Biochemist: Which surface does this minibinder cover? The target is a phytanoyl-CoA dioxygenase family protein from a Poribacteria bacterium.

Target sequence: MRERALVDALAHPQILDVIEALIGKRLRYHLCTLLVNSERKPYHIRWHRDTAADGEIPLERLLSGLRNHVQLNGALYDDETLYIVPGSHRRELTDAERTVLQETPMAEMPNQLAVKLKAGDIVFYNSRIIHKGYNLTGAKRQTLHYAVLVAPPEGTPLNDKGVESQAWLNEPNFLGSLPPRLKPLFDNWLKYG

Starting binder: MVVILRGGAIPPDIRRRLIRRIERALEASGDIEPGLYVIEFTDDPDDPASARVRRRREDDSDF

Backbone model:
Amino acid sequence: MRERALVDALAHPQILDVIEALIGKRLRYHLCTLLVNSERKPYHIRWHRDTAADGEIPLERLLSGLRNHVQLNGALYDDETLYIVPGSHRRELTDAERTVLQETPMAEMPNQLAVKLKAGDIVFYNSRIIHKGYNLTGAKRQTLHYAVLVAPPEGTPLNDKGVESQAWLNEPNFLGSLPPRLKPLFDNWLKYG
Amino acid sequence: MVVILRGGAIPPDIRRRLIRRIERALEASGDIEPGLYVIEFTDDPDDPASARVRRRREDDSDF
């Protein structure tokens, strides 16, 4: 029997059930990677929103994105390196937040929260939340990053740019052996990226 | 909104197998510079070494 640890994780019922509860059943695979610190070095990755390091995203785009995707970190070791500002994904920046994001992005953020995970825990979040990665001690960290989108409505033009960026997944043996619960996510990924 | 699943949300056997897969990919990369790395797997049934190790880029997800 071939080793399918990644597929088994992505298809795990508890994970998919939460994703469906958060964003519905019309799903599309987006990305899956593993983040590791190869020599367990301390690191500090600045505060940001994904796709907007300065944190500036128009309110209407934040609001329209509230339920169109979910991102998760699956902790393979105890992991306290993710910091967030709860609720920040559904509102514009405060003046204090803007100052940190745009002038001192390594400083403390008002209302920051360290997300504390034990090995095997999973945190699900919106990628537009203000967040950072901070590993003060260089503790060993291996984390599963998995992102799932809501699939576009029927009739949406096909788009294979996302498929090209992850061309190694467009492989017949991988795609042909997907568990039934994952197959629709990858079918939609093939159509819409 | 932030949701946390605790208590083996990743089953221990899957977690151990993922760790083993990661360590094999790191070993296969040889001498790599210190840093933060991203590993991309296919879990290809016909190619168990189908993993790619690269340096984390600024535009990668960063938690």
């Amino acid at each position: 029997m071939r080793e399918r640890a990644l597929v088994d994780a992505l298809a795990h019922p508890q994970i998919l059930d939460v994703i469906e509860a958060l964003i519905g059943k019309r799903l599309r695979y987006h990305l899956c990677t593993l983040l590791v610190n190869s020599e367990r070095k301390p690191y500090h990755i600045r505060w940001h929103r994904d796709t907007a390091a300065d944190g500036e995203i128009p309110l209407e785009r934040l609001l329209s994105g509230l339920r169109n995707h979910v991102q998760l970190n699956g902790a393979l070791y105890d992991d306290e390196t993710l910091y967030i500002v709860p609720g920040s994904h559904r509102r514009e920046l405060t003046d204090a937040e803007r100052t940190v994001l745009q002038e001192t992005p390594m400083a403390e953020m008002p209302n920051q929260l360290a997300v504390k995970l034990k090995a095997g825990d999973i945190v699900f979040y919106n990628s537009r939340i203000i967040h950072k990665g901070y590993n003060l001690t260089g503790a060993k960290r291996q984390t599963l990053h998995y992102a799932v989108l809501v699939a576009p409505p029927e009739g949406t033009p096909l788009n294979d740019k996302g498929v090209e960026s992850q061309a190694w997944l467009n492989e017949p043996n991988f795609l042909g052996s997907l568990p039934p619960r994952l197959k629709p996510l990858f079918d939609n990924w093939l159509k819409y990226g | 909104m932030v949701v946390i699943l605790r208590g083996g949300a990743i089953p221990p056997d899957i977690r151990r197998r993922l760790i083993r897969r990661i360590e094999r990919a790191l070993e296969a990369s040889g001498d790599i510079e210190p840093g933060l790395y991203v590993i991309e797997f296919t879990d290809d049934p016909d190619d168990p070494a189908s993993a790619r190790v690269r340096r984390r880029r600024e535009d990668d997800s960063d938690f």

Structural biologist: It pairs with two target strands, around I122 and L34, and lays a helix against the target's N-terminal helix. All structures and outcomes here come from computation, with no affinity measured.

Biochemist: What does the binder mutation I10D do?

Structural biologist: Loop residue I10 rests on target G74, G120 and I122, with a backbone hydrogen bond to G120. Predicted affinity decreases. Aspartate touches only G120 and loses that bond, probably because a charge suits this nonpolar patch poorly.

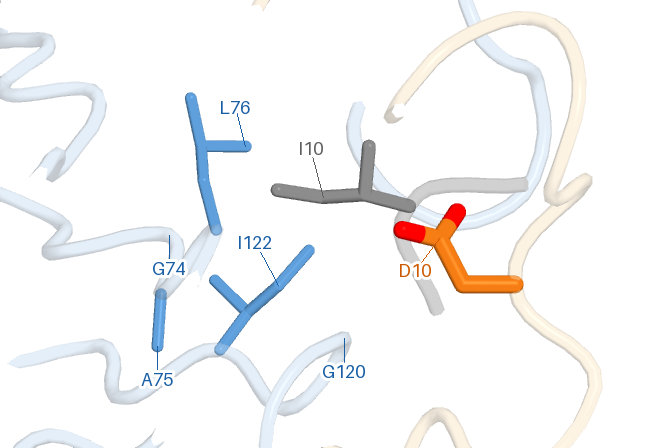
I10D near target G74, G120 and I122, with the old side chain gray, the new one orange and target residues blue. Only one of the repeated predictions is pictured each time, with dashes for its possible hydrogen bonds; some don't hold up in repeat predictions, and the text doesn't count them.

Biochemist: And I10P, L36D and R52V together?

Structural biologist: Besides I10, this replaces second-strand L36, which contacts target L35, N37, Y43 and I45, and third-strand R52, against target W168. Predicted affinity decreases sharply. The mutant cannot be placed reliably, so the cause is uncertain, though proline cannot donate a backbone hydrogen bond.

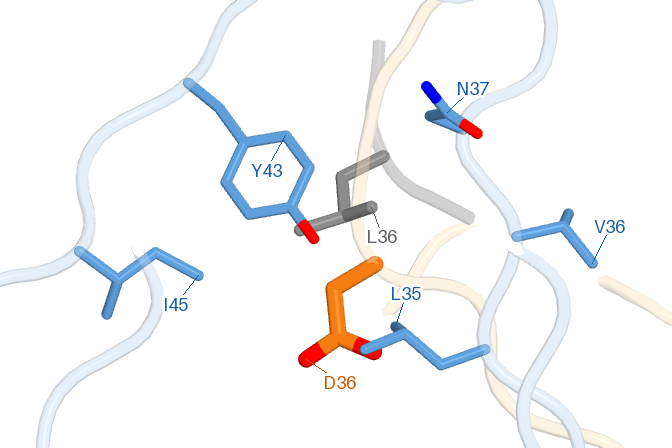
L36D laid onto the earlier pose, near target L35, Y43 and I45.

Biochemist: What about I10M, R15E and Y37R?

Structural biologist: I10 changes along with helical R15, which touches target L76 and A119, and strand residue Y37, which meets target V36 and S38. Predicted affinity decreases. M10 keeps only G120, E15 leaves A119, and R37 leaves S38, as does binder G35. Any of these losses could contribute.

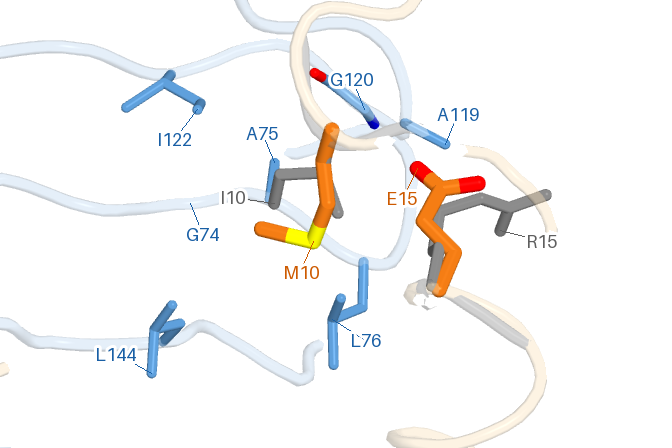
I10M and R15E near target L76, A119, G120 and I122.

Biochemist: How does I14F fare?

Structural biologist: I14, on the helix, lies against target D8 and A9. Predicted affinity is essentially unchanged, so the mutation is not kept. Phenylalanine meets target A5, L6 and A9, apparently an even trade.

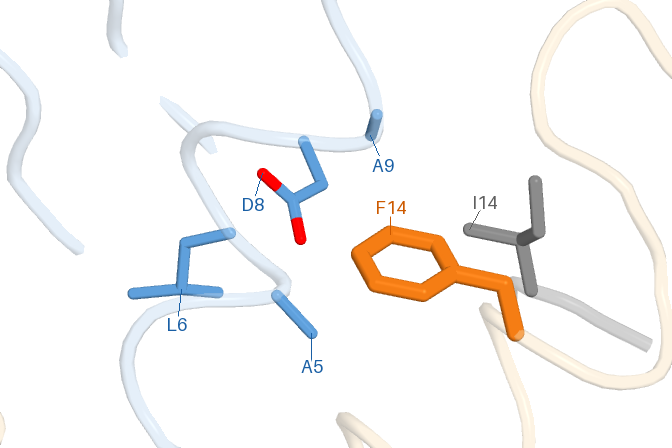
I14F beside target A5, L6, D8 and A9.

Biochemist: And L36D alone?

Structural biologist: This removes the leucine lying across target L35, N37, Y43 and I45, and predicted affinity decreases. Aspartate retains only N37, while binder R56 also loses L35 and I45. That patch seems to need hydrophobic cover.

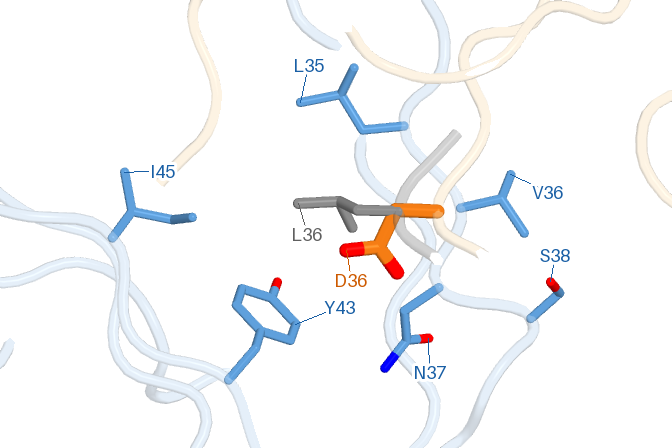
L36D near target L35, N37, Y43 and I45.

Biochemist: What happens with M1Y, G8S and R52W?

Structural biologist: The backbone of terminal M1 bonds to target H89, loop residue G8 grazes target Q14 and G120, and R52 leans on target W168. There is a large decrease in predicted affinity. Y1 gains contacts, including target L22 and Y125, and S8 changes little, but W52 finds no stable partner and binder V3 loses its packing against target F124. The losses may outweigh the gains.

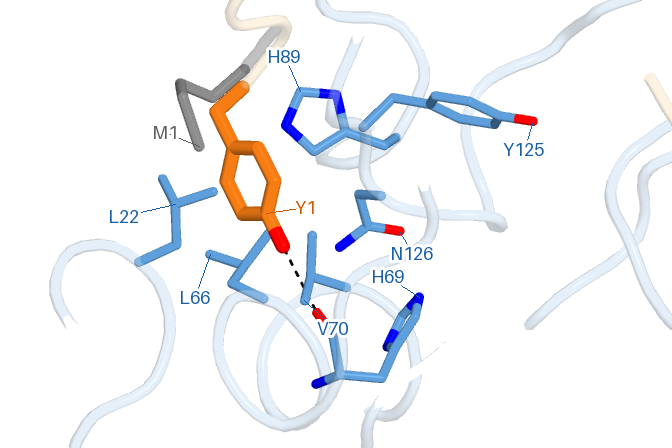
M1Y among target L22, H89, Y125 and N126.

Biochemist: What about D43A?

Structural biologist: D43 sits in a loop, only skimming target residues E3 through V7. Predicted affinity increases, making this the best design so far. A43 contacts target E171, and the binder's tail gains contacts too. Removing a negative charge near target glutamates may relieve repulsion.

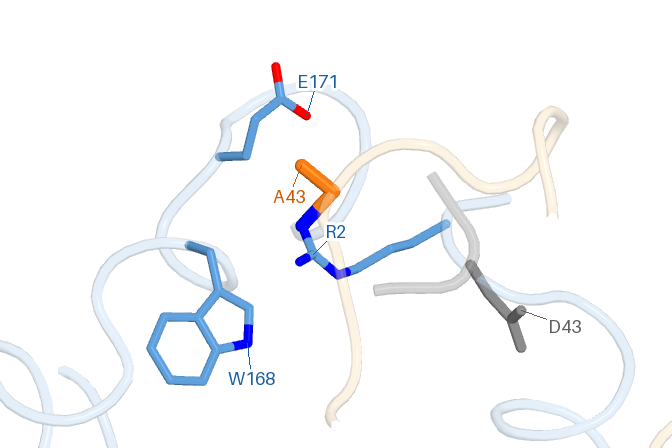
D43A near target R2, W168 and E171, with the old binder laid onto the new pose.

Biochemist: With A43 in place, what do G8N, S29A and D62S do?

Structural biologist: G8 brushes target G120, helical S29 has no lasting contact, and tail residue D62 bonds to target T33 and touches H145. Predicted affinity increases, and all three are carried forward. N8 and A29 remain peripheral and S62 keeps H145. Binder F63 gains target L82, but the contacts offer no clear explanation.

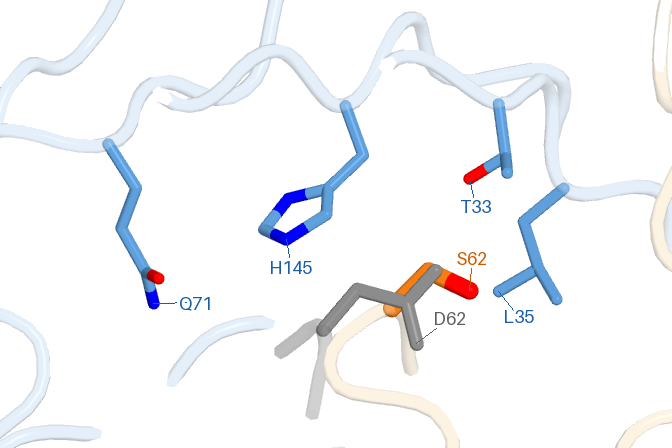
D62S near target T33 and H145.

Biochemist: And A9D with F41A?

Structural biologist: Loop residue A9 bonds to target G120 and touches I122, while F41, on the second strand, rests against target L6 and L34. This pair decreases predicted affinity. D9 loses the backbone bond and A41 hardly reaches the target, so lost bonding or lost aromatic packing could be responsible.

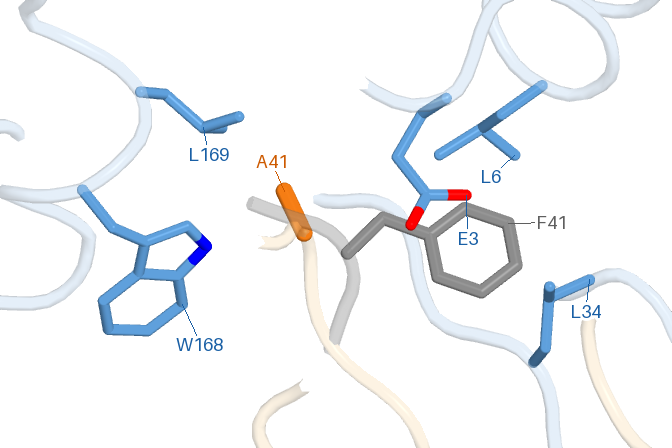
F41A near target L6, L34 and W168.

Biochemist: How about L5F, L36E and F63E?

Structural biologist: First-strand L5 contacts target V18 and F124, L36 covers its hydrophobic patch, and terminal F63 nestles among target I45, L82 and H131 through G133. Predicted affinity decreases. F5 keeps the same partners, E36 holds only target Y43, and E63 exchanges its packing for polar contacts, including a salt bridge to target R141. The loss at 36 echoes L36D, though it is not isolated here.

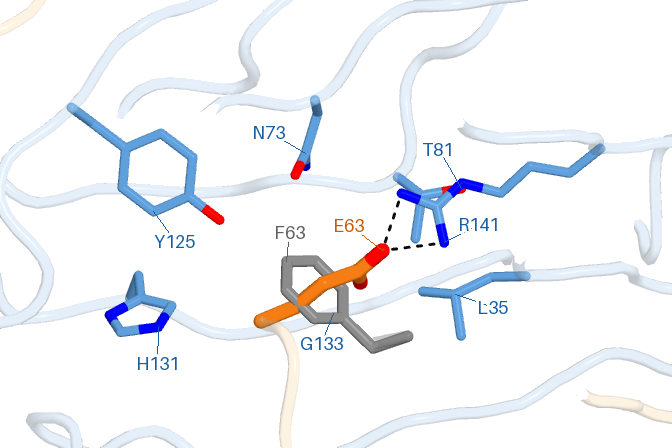
F63E near target H131, G133 and R141, with the old binder laid onto the new pose.

Biochemist: And T42I, S61P and F63A?

Structural biologist: Loop residue T42 touches target W168, tail residue S61 bonds to target H145, and F63 fills the site just described. Predicted affinity holds about level, and none is kept. I42 and P61 make only glancing contact, while A63 retains target K132 and a backbone bond to R141. The ring at 63 thus appears dispensable, at least in this combination.

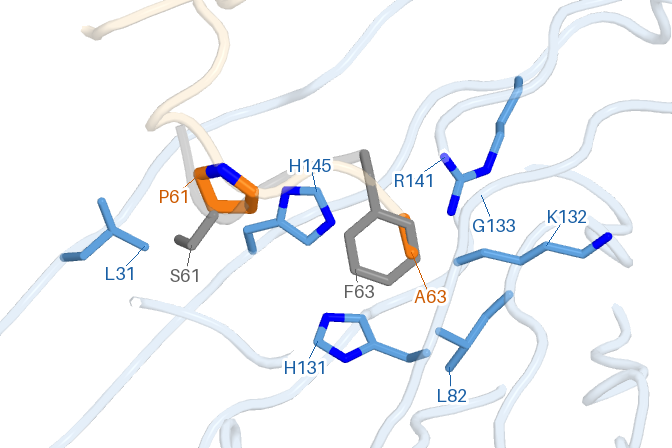
F63A and S61P near target L82, K132, R141 and H145.

Biochemist: What do I4N and L36S do?

Structural biologist: First-strand I4 lies on target L117 and V123, and L36 on the patch around target Y43. Predicted affinity decreases steeply. N4 keeps only V123, and S36 scarcely meets the target. Stripping hydrophobic side chains from both pairing strands is the likely cause.

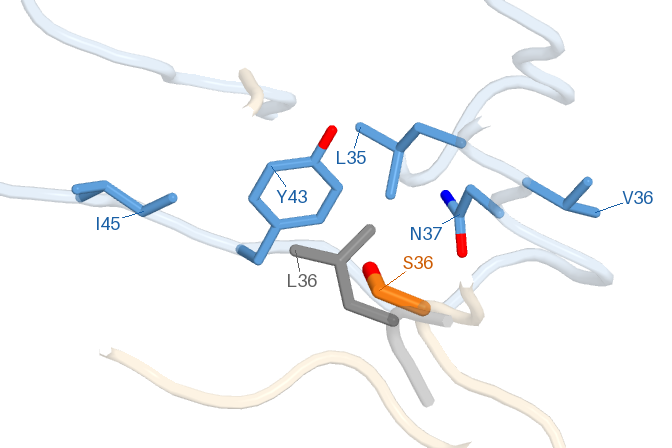
L36S near target L35, N37, Y43 and I45.

Biochemist: What about I19V with T42W?

Structural biologist: Helical I19 contacts target L76 and Y77, and T42 contacts target W168. Predicted affinity increases, and this mutant becomes the best design so far. V19 keeps both partners, while W42 reaches target E3, L6, V7, L10, Y29, C32, F174 and F186. Filling that largely hydrophobic pocket plausibly helps, although the two mutations arrive together.

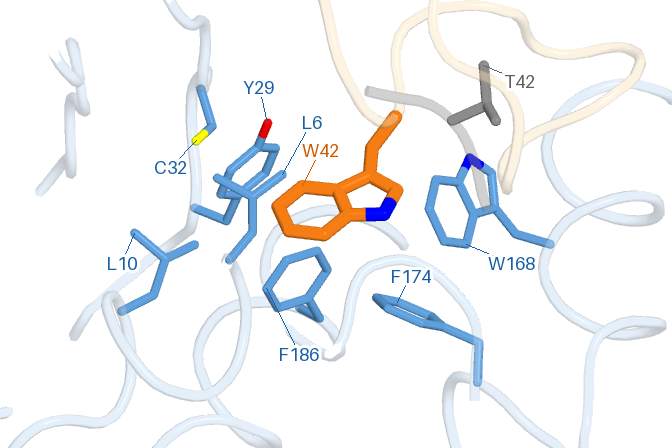
T42W among target L6, L10, Y29, F174 and F186, with the old binder laid onto the new pose.

Biochemist: From there, what about N8G, V19I and S62D?

Structural biologist: All three restore starting residues. N8 skirts target A119 and G120, V19 touches target L76 and Y77, and S62 touches target H145. Predicted affinity decreases greatly. G8 stays marginal and I19 keeps the same partners, but D62 leaves H145 for the fringe of target H48 and D50. Repulsion from D50 is possible, though these modest shifts hardly explain so large a drop.

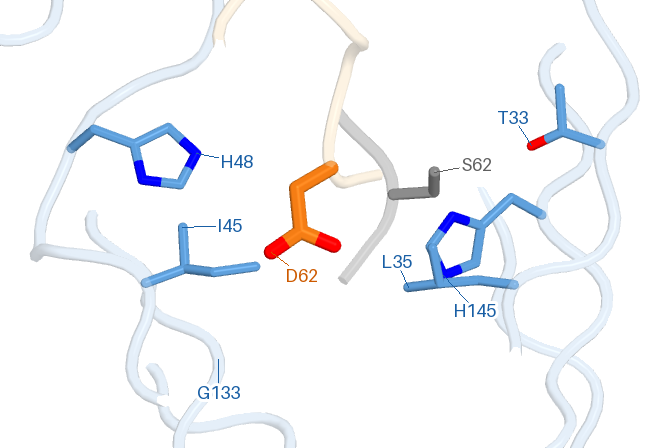
S62D near target H48 and H145.

Biochemist: And W42T alone?

Structural biologist: W42 occupies the pocket lined by target L6, Y29 and F186. With threonine, predicted affinity decreases. T42 merely brushes target W168, and binder F41 loses its backbone bond to Y29. This isolates a benefit of tryptophan, probably from burying its ring.

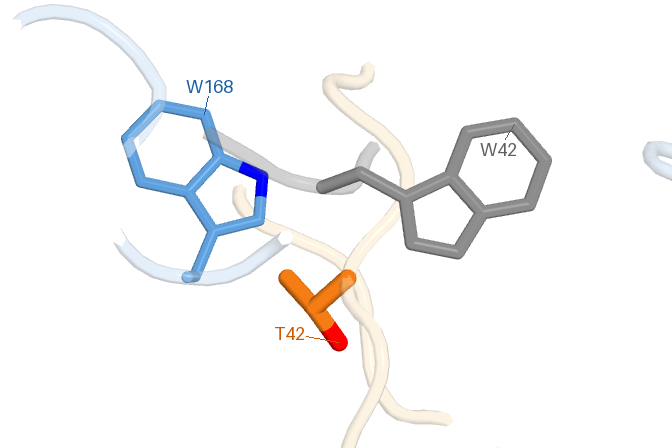
W42T near target W168, with the old binder laid onto the new pose.

Biochemist: How do I10Y, P48L and S61K fare?

Structural biologist: I10 contacts target G74, G120 and I122, loop residue P48 rests on target W168, and S61 bonds to target H145. The decrease in predicted affinity is large. Y10 touches more residues but loses the G120 backbone bond, while L48 moves to target R2 and K61 to target L31. Tyrosine may be too bulky, but its effect cannot be separated from the others.

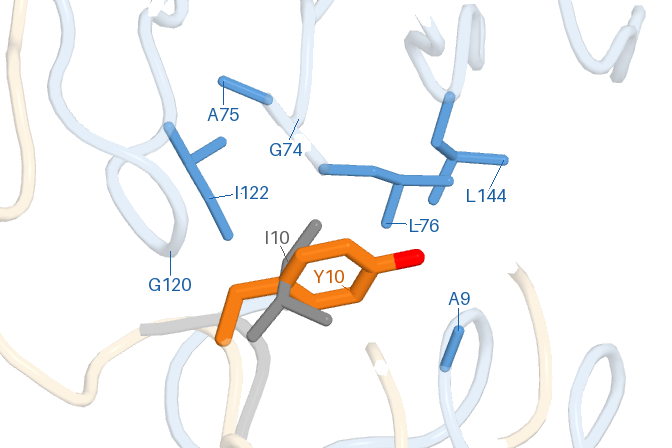
I10Y among target G74, L76, G120, I122 and L144.

Biochemist: Which design comes out best overall?

Structural biologist: The one carrying G8N, I19V, S29A, T42W, D43A and D62S. Its predicted affinity is far above the start, and its interface is modelled with confidence.

Final binder: MVVILRGNAIPPDIRRRLVRRIERALEAAGDIEPGLYVIEFWADPDDPASARVRRRREDDSSF

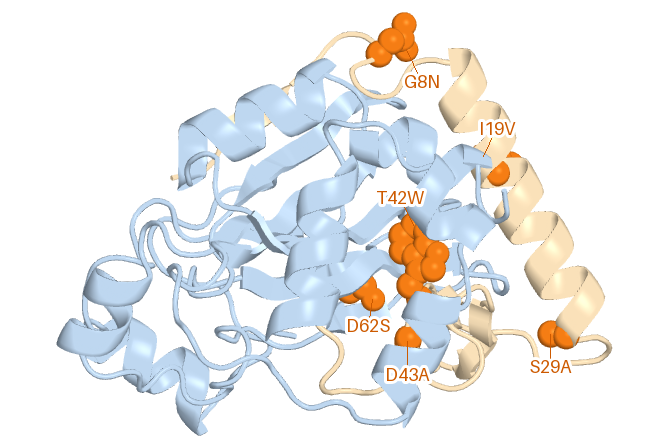
The final complex, with the target pale blue, the binder pale orange and side chains that differ from the start as orange spheres.

Biochemist: So what does this target want from a binder?

Structural biologist: The predictions favor backbone pairing with both target strands, supported by hydrophobic side chains. Single mutations support binder I10 against target G74 and I122, L36 over target L35 and Y43, and W42 in the pocket by target Y29 and F186. They also favor alanine over aspartate at binder position 43.

Combined mutations suggest, less firmly, keeping binder I4 and F41 for nonpolar packing, and N8, V19 and S62 as a set. Positions 14 and 63 appear more tolerant. The predictions argue against aspartate at 10 or 36, and against accepting extra contacts at position 10 at the cost of its backbone bond.